# Variants of an antibody Fv against a colicin D immunity domain protein

The target is a bacterial colicin D immunity protein domain-containing protein: MTDLQGFHNKVMNFMVKLRNENVFDDSLYDEIFGTLEIFVEEWKTQDSIPKETFIICLYLTDFLAGGSRFLSDEDNEKLENACNAVHELFTTLED

The starting Fv, with VH and VL each numbered sequentially: VH: EVQLVQSGAEVKKPGASVKVSCKASGYYFVLQEHHWVRQAPGQGLEWIGYILAGTGSTTYRRKFQGRVTMTADTSTSTVYMELSSLRSEDTAVYYCARGRFGLLYYALRYWGQGTLVTVSS VL: DVQVTQSPSSLSASVGDRVTITCRSSQSLLDSDGYDELSWYLHKPGKAPQLLIYEASNRASGVPDRFSGSGSGTDFTLTISSLQPEDFATYYCQQYSELPYTFGQGTKVEIK

Modelled complex:
Amino acid sequence: MTDLQGFHNKVMNFMVKLRNENVFDDSLYDEIFGTLEIFVEEWKTQDSIPKETFIICLYLTDFLAGGSRFLSDEDNEKLENACNAVHELFTTLED
Amino acid sequence: EVQLVQSGAEVKKPGASVKVSCKASGYYFVLQEHHWVRQAPGQGLEWIGYILAGTGSTTYRRKFQGRVTMTADTSTSTVYMELSSLRSEDTAVYYCARGRFGLLYYALRYWGQGTLVTVSS
Amino acid sequence: DVQVTQSPSSLSASVGDRVTITCRSSQSLLDSDGYDELSWYLHKPGKAPQLLIYEASNRASGVPDRFSGSGSGTDFTLTISSLQPEDFATYYCQQYSELPYTFGQGTKVEIK
């Protein structure tokens, strides 16, 4: 079972690096996305999503949705691609 | 409802340190930024810095770098600001304030009641 | 650091008067999404500061309609359309477009 607290910590660290260091950490993002894929598959079989995980994912999508004047065009493209990928993943909850 | 309740007034001598607490009543304390702002007598508001509670990540105004330390205790939903090597000009009311955590910066919507720190010989 | 400068530093007015306070920033506060990253606070002695306006023109929840904010870029105005007895206070503008956060020097409003 993937650790919820470990996932939350990874997401927060990714957001802090992005905000405070102007770094899109590709490796950390890949870990986050892979774990989120596992959680979304689990949630398809349930009537609920853990509240804290839902809130943290809302913050993640908020971070990914906007460009930053502090990032290069290449890194802003990574944000947009990540935002689209996370959004698409969540839409799979509809079946 | 969000509430920020600060510790009581302090009287200190020059060269000492002071540690002010700010207890938050809030959903998801971990995802909150806590800023500190002070006002010296007859002066305006001065931003000191902030801490993101869940990670302990801090940013301090350059003027305070090396003298200020902010910490958070997630088990008690409490943040602390410690200011060392106190001088008379550090006499002020110190406020904690809650800001939204996001890719952008945000206005300070919720404020504690303030803590008077008096530095006198 | 972004500097914000208020005018006037103090004023006296009567109940019912229209009051305007200006704030000028050393650089544009307009972000790429079209939002001005400027707020206004009311501060009374012995009380916590109170957020009045964010994003230059949006009233915070519970703030009376007599308070309004306007302006964009580098020049901003707080207007109190009809001054009330509870409005005597010091008013601060504050930029949040970048760190460190910076405040104007304040405008003390005294009611005659």

Every structure and shift in binding here is computed, not measured.

## VH Y27->I + VH F101->Y

Does VH Y27->I + VH F101->Y leave binding intact?

No, predicted binding is severely impaired compared with the reference, meaning the best design so far, which remains the starting Fv. VH F101, in CDR-H3, lies against target M15, Y59 and F63, while VH Y27, in CDR-H1, has no consistent partner. The mutant cannot be placed reliably on the target. An added hydroxyl may suit that hydrophobic patch poorly, but either change could be responsible.

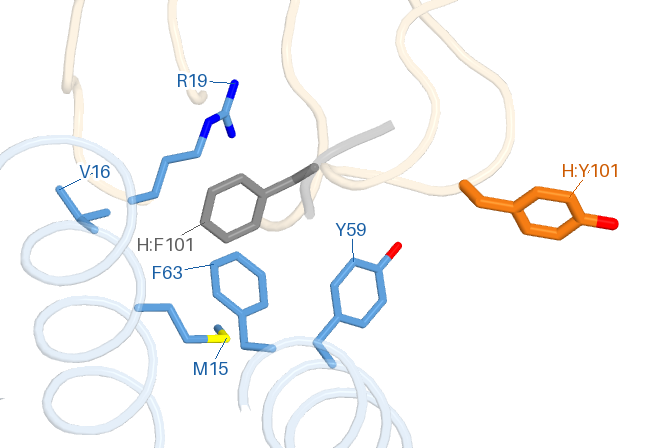
VH F101->Y overlaid on the reference pose near target M15, Y59 and F63, with the old side chain gray, the new one orange and target residues blue. Each close-up shows one of several predicted models, with close polar atoms joined by dashes; the description keeps to bonds found in a majority of the models.

## VH Y27->Q

May I ask whether VH Y27->Q is bad news for binding?

Yes, the prediction is very bad news, and the change is dropped. The mutant has no dependable bound structure, which the contacts do not explain, since the tyrosine has no steady hold on the target. Its ring might instead support the shape of CDR-H1.

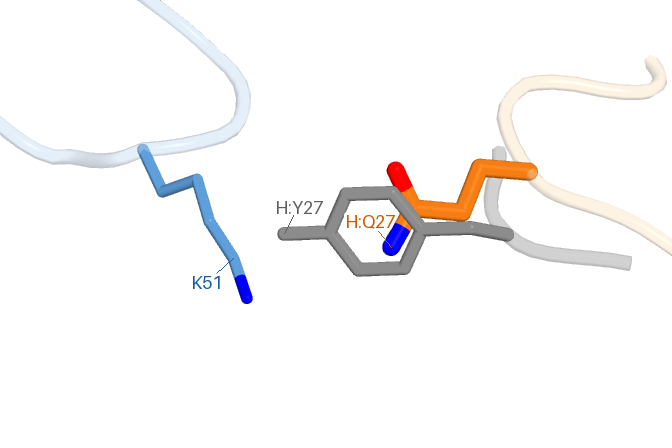
VH Y27->Q, shown with target K51.

## VH L103->Y + VH L104->G

How does VH L103->Y + VH L104->G rate: helps, hurts, or neutral?

It hurts predicted binding, so both CDR-H3 leucines stay. In the reference, VH L103 nestles among target L18, F63, G66 and S68, and VH L104 grazes target R19. The mutant's placement is uncertain. Tyrosine may be too bulky, or glycine may make the loop too flexible.

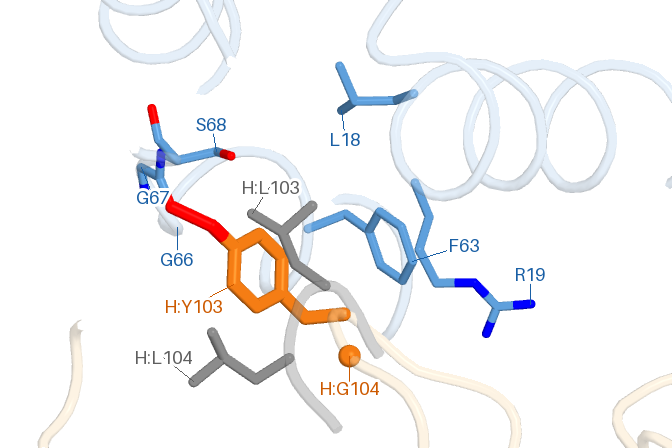
VH L103->Y + VH L104->G beside target L18, R19, F63 and S68.

## VH L52->I

What's the binding verdict on VH L52->I?

Favorable: predicted binding is much stronger, and this mutant becomes the reference. Leucine at this CDR-H2 position only brushes target V16, whereas isoleucine sits snugly against it. Moving the branch nearer the backbone seems to improve the hydrophobic fit without adding bulk. Elsewhere, target M12 trades its contact with VH V30 for one with VH F101.

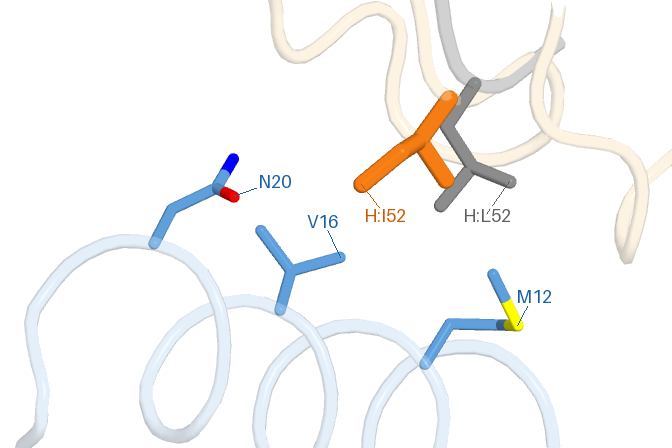
VH L52->I with target M12, V16 and N20.

## VH F101->D + VH G102->P

What does VH F101->D + VH G102->P do to the interaction with the target?

It greatly loosens the modelled interaction, and neither change is kept. In the reference, VH F101 meets target M12, M15, Y59 and F63, and the VH G102 backbone hydrogen-bonds to target R19. No trustworthy arrangement emerges for the mutant. Aspartate would put a charge in an oily patch and proline would constrain the backbone, so either could disrupt CDR-H3.

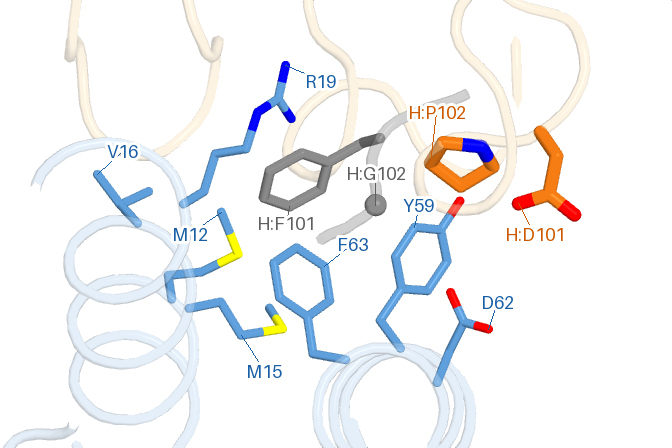
VH F101->D + VH G102->P overlaid on the reference pose near target M15, R19, Y59 and F63.

## VH G102->I

Does VH G102->I leave binding intact?

No, it is expected to impair binding badly, so glycine stays. The mutant's position is too uncertain to tell whether the backbone hydrogen bond to target R19 survives. This lone change suggests that the loop needs either glycine's small size or the backbone angles it allows.

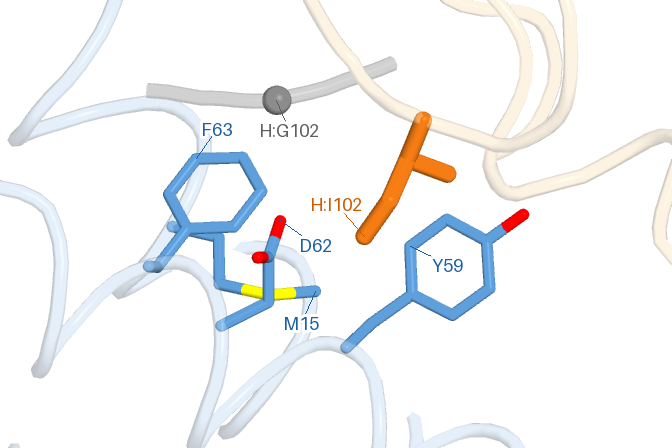
VH G102->I overlaid on the reference pose among target M15, Y59, D62 and F63.

## VH F101->L

Is VH F101->L bad news for binding?

Yes, computed binding falls steeply, and phenylalanine is retained. Its ring touches target M12, M15, Y59 and F63, while the leucine mutant finds no convincing fit. Hydrophobicity alone appears insufficient: a broad, flat ring probably fills the space among methionines and aromatics better.

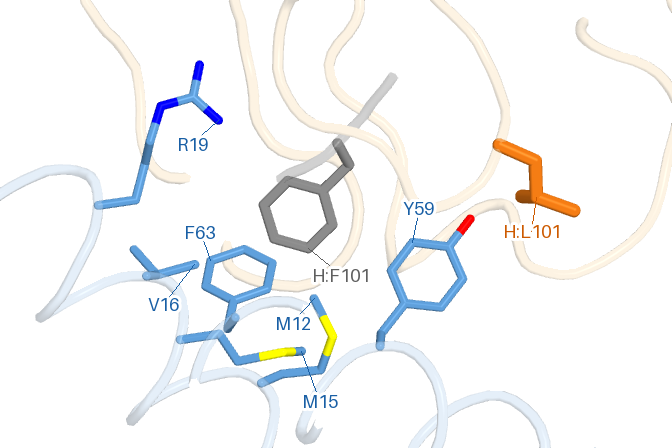
VH F101->L overlaid on the reference pose by target M12, M15, Y59 and F63.

## VH L103->K + VL D31->L

Does VH L103->K + VL D31->L help, hurt, or make no difference?

It hurts predicted binding a great deal, and the reference stands. VH L103 rests on target F63, G67 and S68; lysine still reaches target F63 and hydrogen-bonds to the backbone of target A65 and G67. In CDR-L1, VL D31 skims target R69, and leucine presses closer.

Meanwhile, VH T55 loses target V16, VH L104 loses target S68, and VH S57 loses its hydrogen bond to target N20. These losses, perhaps with the cost of partly burying lysine's charge, may outweigh the new contacts.

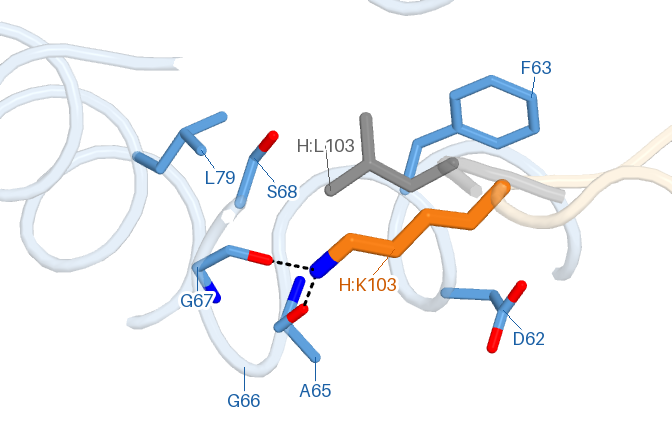
VH L103->K with target F63, A65, G67 and S68.

## VL S97->Y

What's the verdict on binding for VL S97->Y?

Favorable: modelled binding is stronger, and the change joins VH I52 in the reference. This CDR-L3 position keeps its backbone hydrogen bond to target R69 and now also lays a ring against that residue. VL D31 gains a salt bridge to the same arginine. Aromatic rings pair well with arginine, and this one may steady it beside the acid.

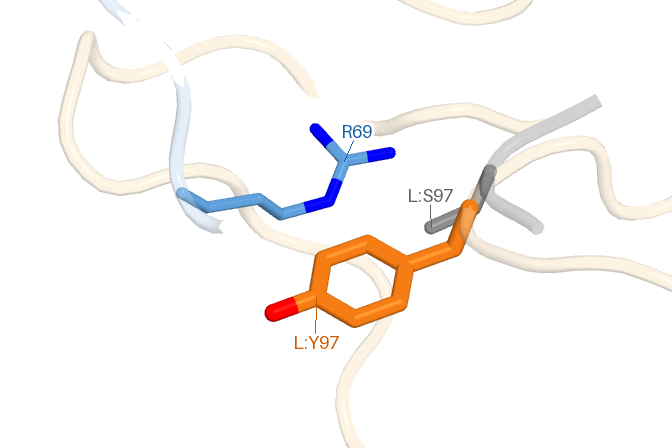
VL S97->Y next to target R69.

## VH Y105->E

How does VH Y105->E affect the interaction with the target?

It is predicted to loosen the interaction sharply and is discarded. The CDR-H3 tyrosine leans on target R19 and F70, whereas the glutamate mutant has no clear binding position. An acid might seem a natural partner for arginine, but it probably cannot replace a ring that serves both neighbors.

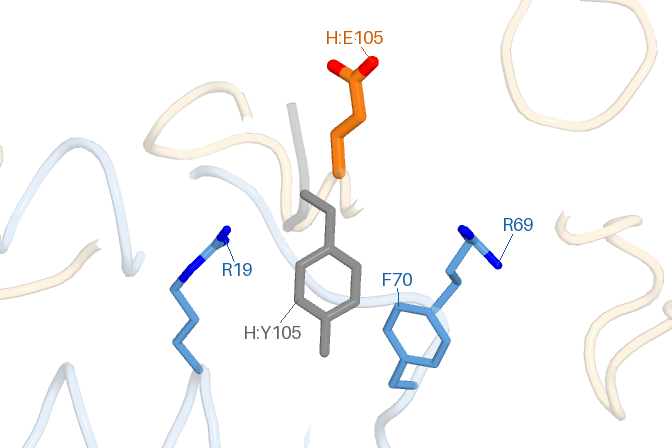
VH Y105->E with target R19, R69 and F70.

## VH F101->M + VL Y97->F

Is binding left intact by VH F101->M + VL Y97->F?

No, computed binding is heavily impaired, and neither change carries forward. VH M101 holds on to target M15 and F63 but gives up target M12 and Y59. VL F97 preserves both the packing and the backbone hydrogen bond with target R69. The contacts make the lost VH ring the likelier cause, although the VL change is not tested alone.

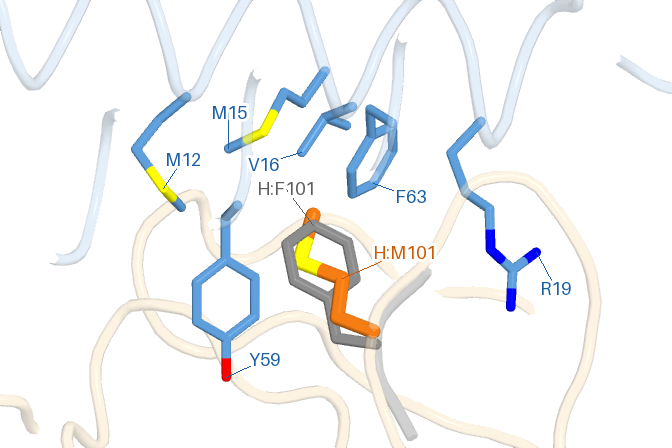
VH F101->M among target M12, M15, Y59 and F63.

## VH T59->I + VH R100->Y

If you don't mind my asking, is VH T59->I + VH R100->Y bad news for binding?

No, it's good news: predicted binding improves, and both changes enter the reference. In CDR-H2, VH I59 turns threonine's glancing touch on target N20 into close packing. In CDR-H3, VH Y100 replaces arginine's salt bridge to target D62 with a hydrogen bond and lies against target Y59 and D62.

VH F101 also gains contact with target R19, while VH S57 loses its hydrogen bond to target N20. Added packing may more than repay the polar losses, though neither change can be credited separately.

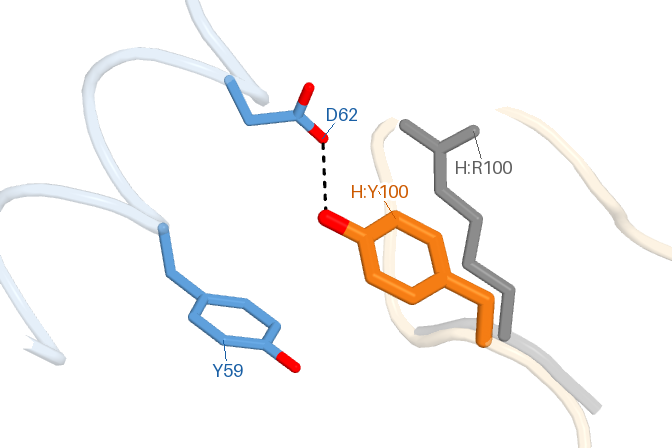
VH R100->Y beside target Y59 and D62.

## VH L103->V + VH L104->F

Is VH L103->V + VH L104->F helpful, harmful, or neutral?

It is very harmful to modelled binding, so the leucines remain. VH L103 spans target L18, F63, G67 and S68, of which valine keeps only F63. VH L104 fits against target S68 and F70, but phenylalanine merely skirts target R19 and the target loop from G66 to R69. VH S57 regains its hydrogen bond to target N20, apparently too little to offset the poorer packing.

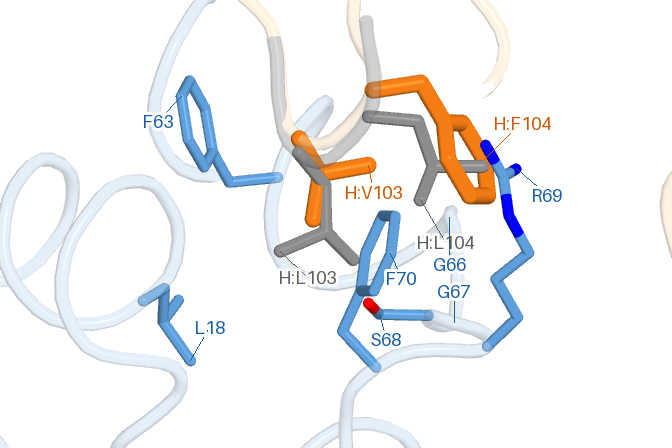
VH L103->V + VH L104->F with target L18, F63, S68 and F70.

## VH F101->Y + VH L103->Y

What binding verdict does VH F101->Y + VH L103->Y receive?

Unfavorable: predicted binding is far weaker, and the reference holds. There, VH F101 contacts target M15, V16, R19 and F63, sharing the last with VH L103. The mutant yields no reliable complex. Larger, more polar side chains may crowd this patch; each tyrosine also appears in an earlier unfavorable pair, but never alone.

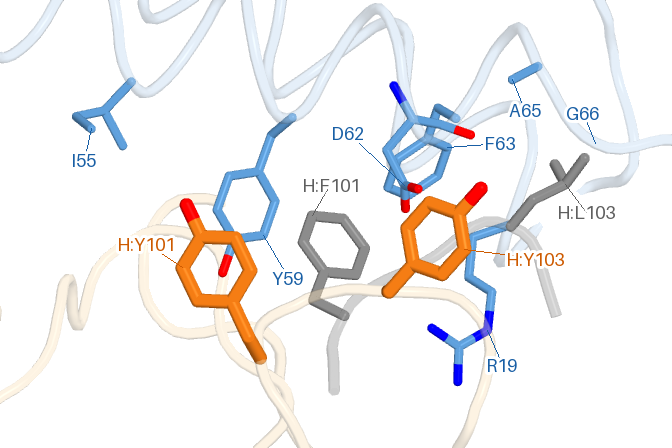
VH F101->Y + VH L103->Y overlaid on the reference pose near target R19, Y59, F63 and G66.

## VH G102->A + VH Y105->H

What happens to the interaction with VH G102->A + VH Y105->H?

It is expected to loosen drastically, and both changes are set aside. The reference holds target R19 through the VH G102 backbone and the VH Y105 ring, which also meets target F70. The mutant's contacts cannot be assigned with confidence. Even a methyl group may be too much at VH 102, or histidine's smaller, more polar ring may be a poor substitute for tyrosine's.

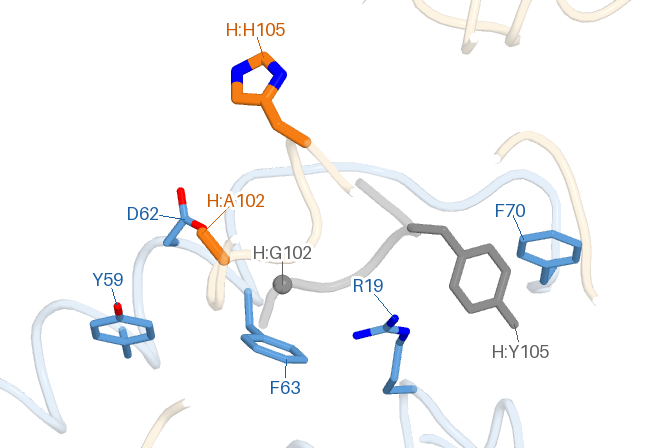
VH G102->A + VH Y105->H overlaid on the reference pose by target R19, F63 and F70.

## VH L103->V

Does VH L103->V alone leave binding intact?

No, it strongly impairs predicted binding, and leucine stays. Valine touches target F63 and G66 but loses leucine's contacts with target L18, G67 and S68. It is probably too short to span the site, which could also account for the decline when it is paired with VH L104->F.

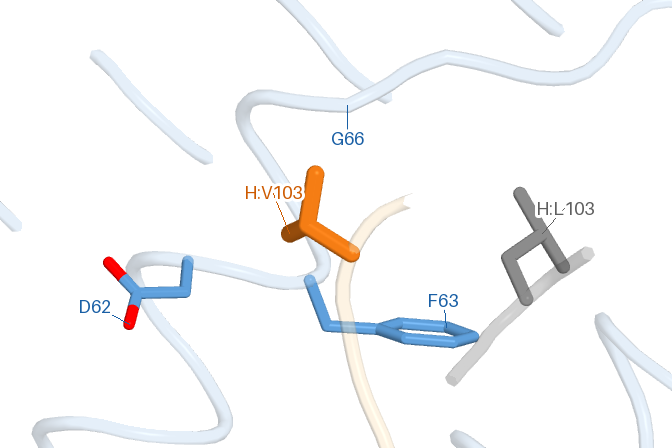
VH L103->V near target D62, F63 and G66, with the reference overlaid on the mutant's pose.

## VH L52->I + VH T59->I + VH R100->Y + VL S97->Y

The best design overall combines these changes. Its interface is confidently modelled, and it is predicted to bind far better than the starting Fv.

Its sequence: VH: EVQLVQSGAEVKKPGASVKVSCKASGYYFVLQEHHWVRQAPGQGLEWIGYIIAGTGSTIYRRKFQGRVTMTADTSTSTVYMELSSLRSEDTAVYYCARGYFGLLYYALRYWGQGTLVTVSS VL: DVQVTQSPSSLSASVGDRVTITCRSSQSLLDSDGYDELSWYLHKPGKAPQLLIYEASNRASGVPDRFSGSGSGTDFTLTISSLQPEDFATYYCQQYYELPYTFGQGTKVEIK

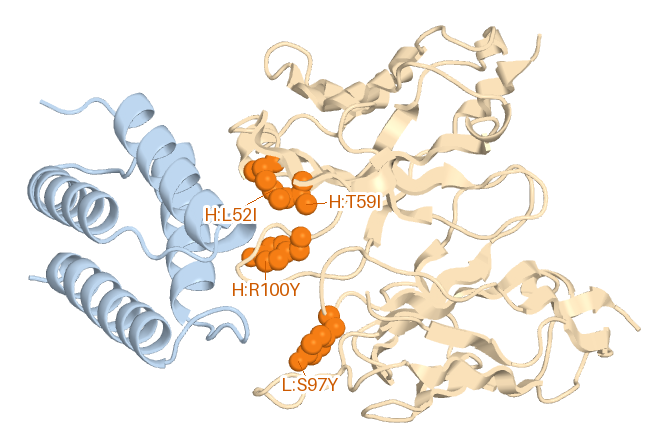
The whole final complex, with the target pale blue, the binder pale orange and side chains that differ from the start as orange spheres.

What does this target want from a binder?

The predictions favor a closely fitted, largely hydrophobic CDR-H3: phenylalanine at VH 101 against target M15 and F63, glycine at VH 102 bonding to target R19, leucine at VH 103 reaching target L18 and S68, and tyrosine at VH 105 against target R19 and F70.

Around that core, they favor VH I52 on target V16 and, as a pair, VH I59 on target N20 and VH Y100 on target Y59 and D62. Both target arginines meet rings and acids: R19 forms a salt bridge with VH E33, and R69 is held by VL Y97, VL D31 and VL E37.

The predictions argue against a nonaromatic residue at VH 101, bulk at VH 102, a shorter side chain at VH 103 and an acid at VH 105. They also favor keeping VH Y27, despite its lack of steady target contact.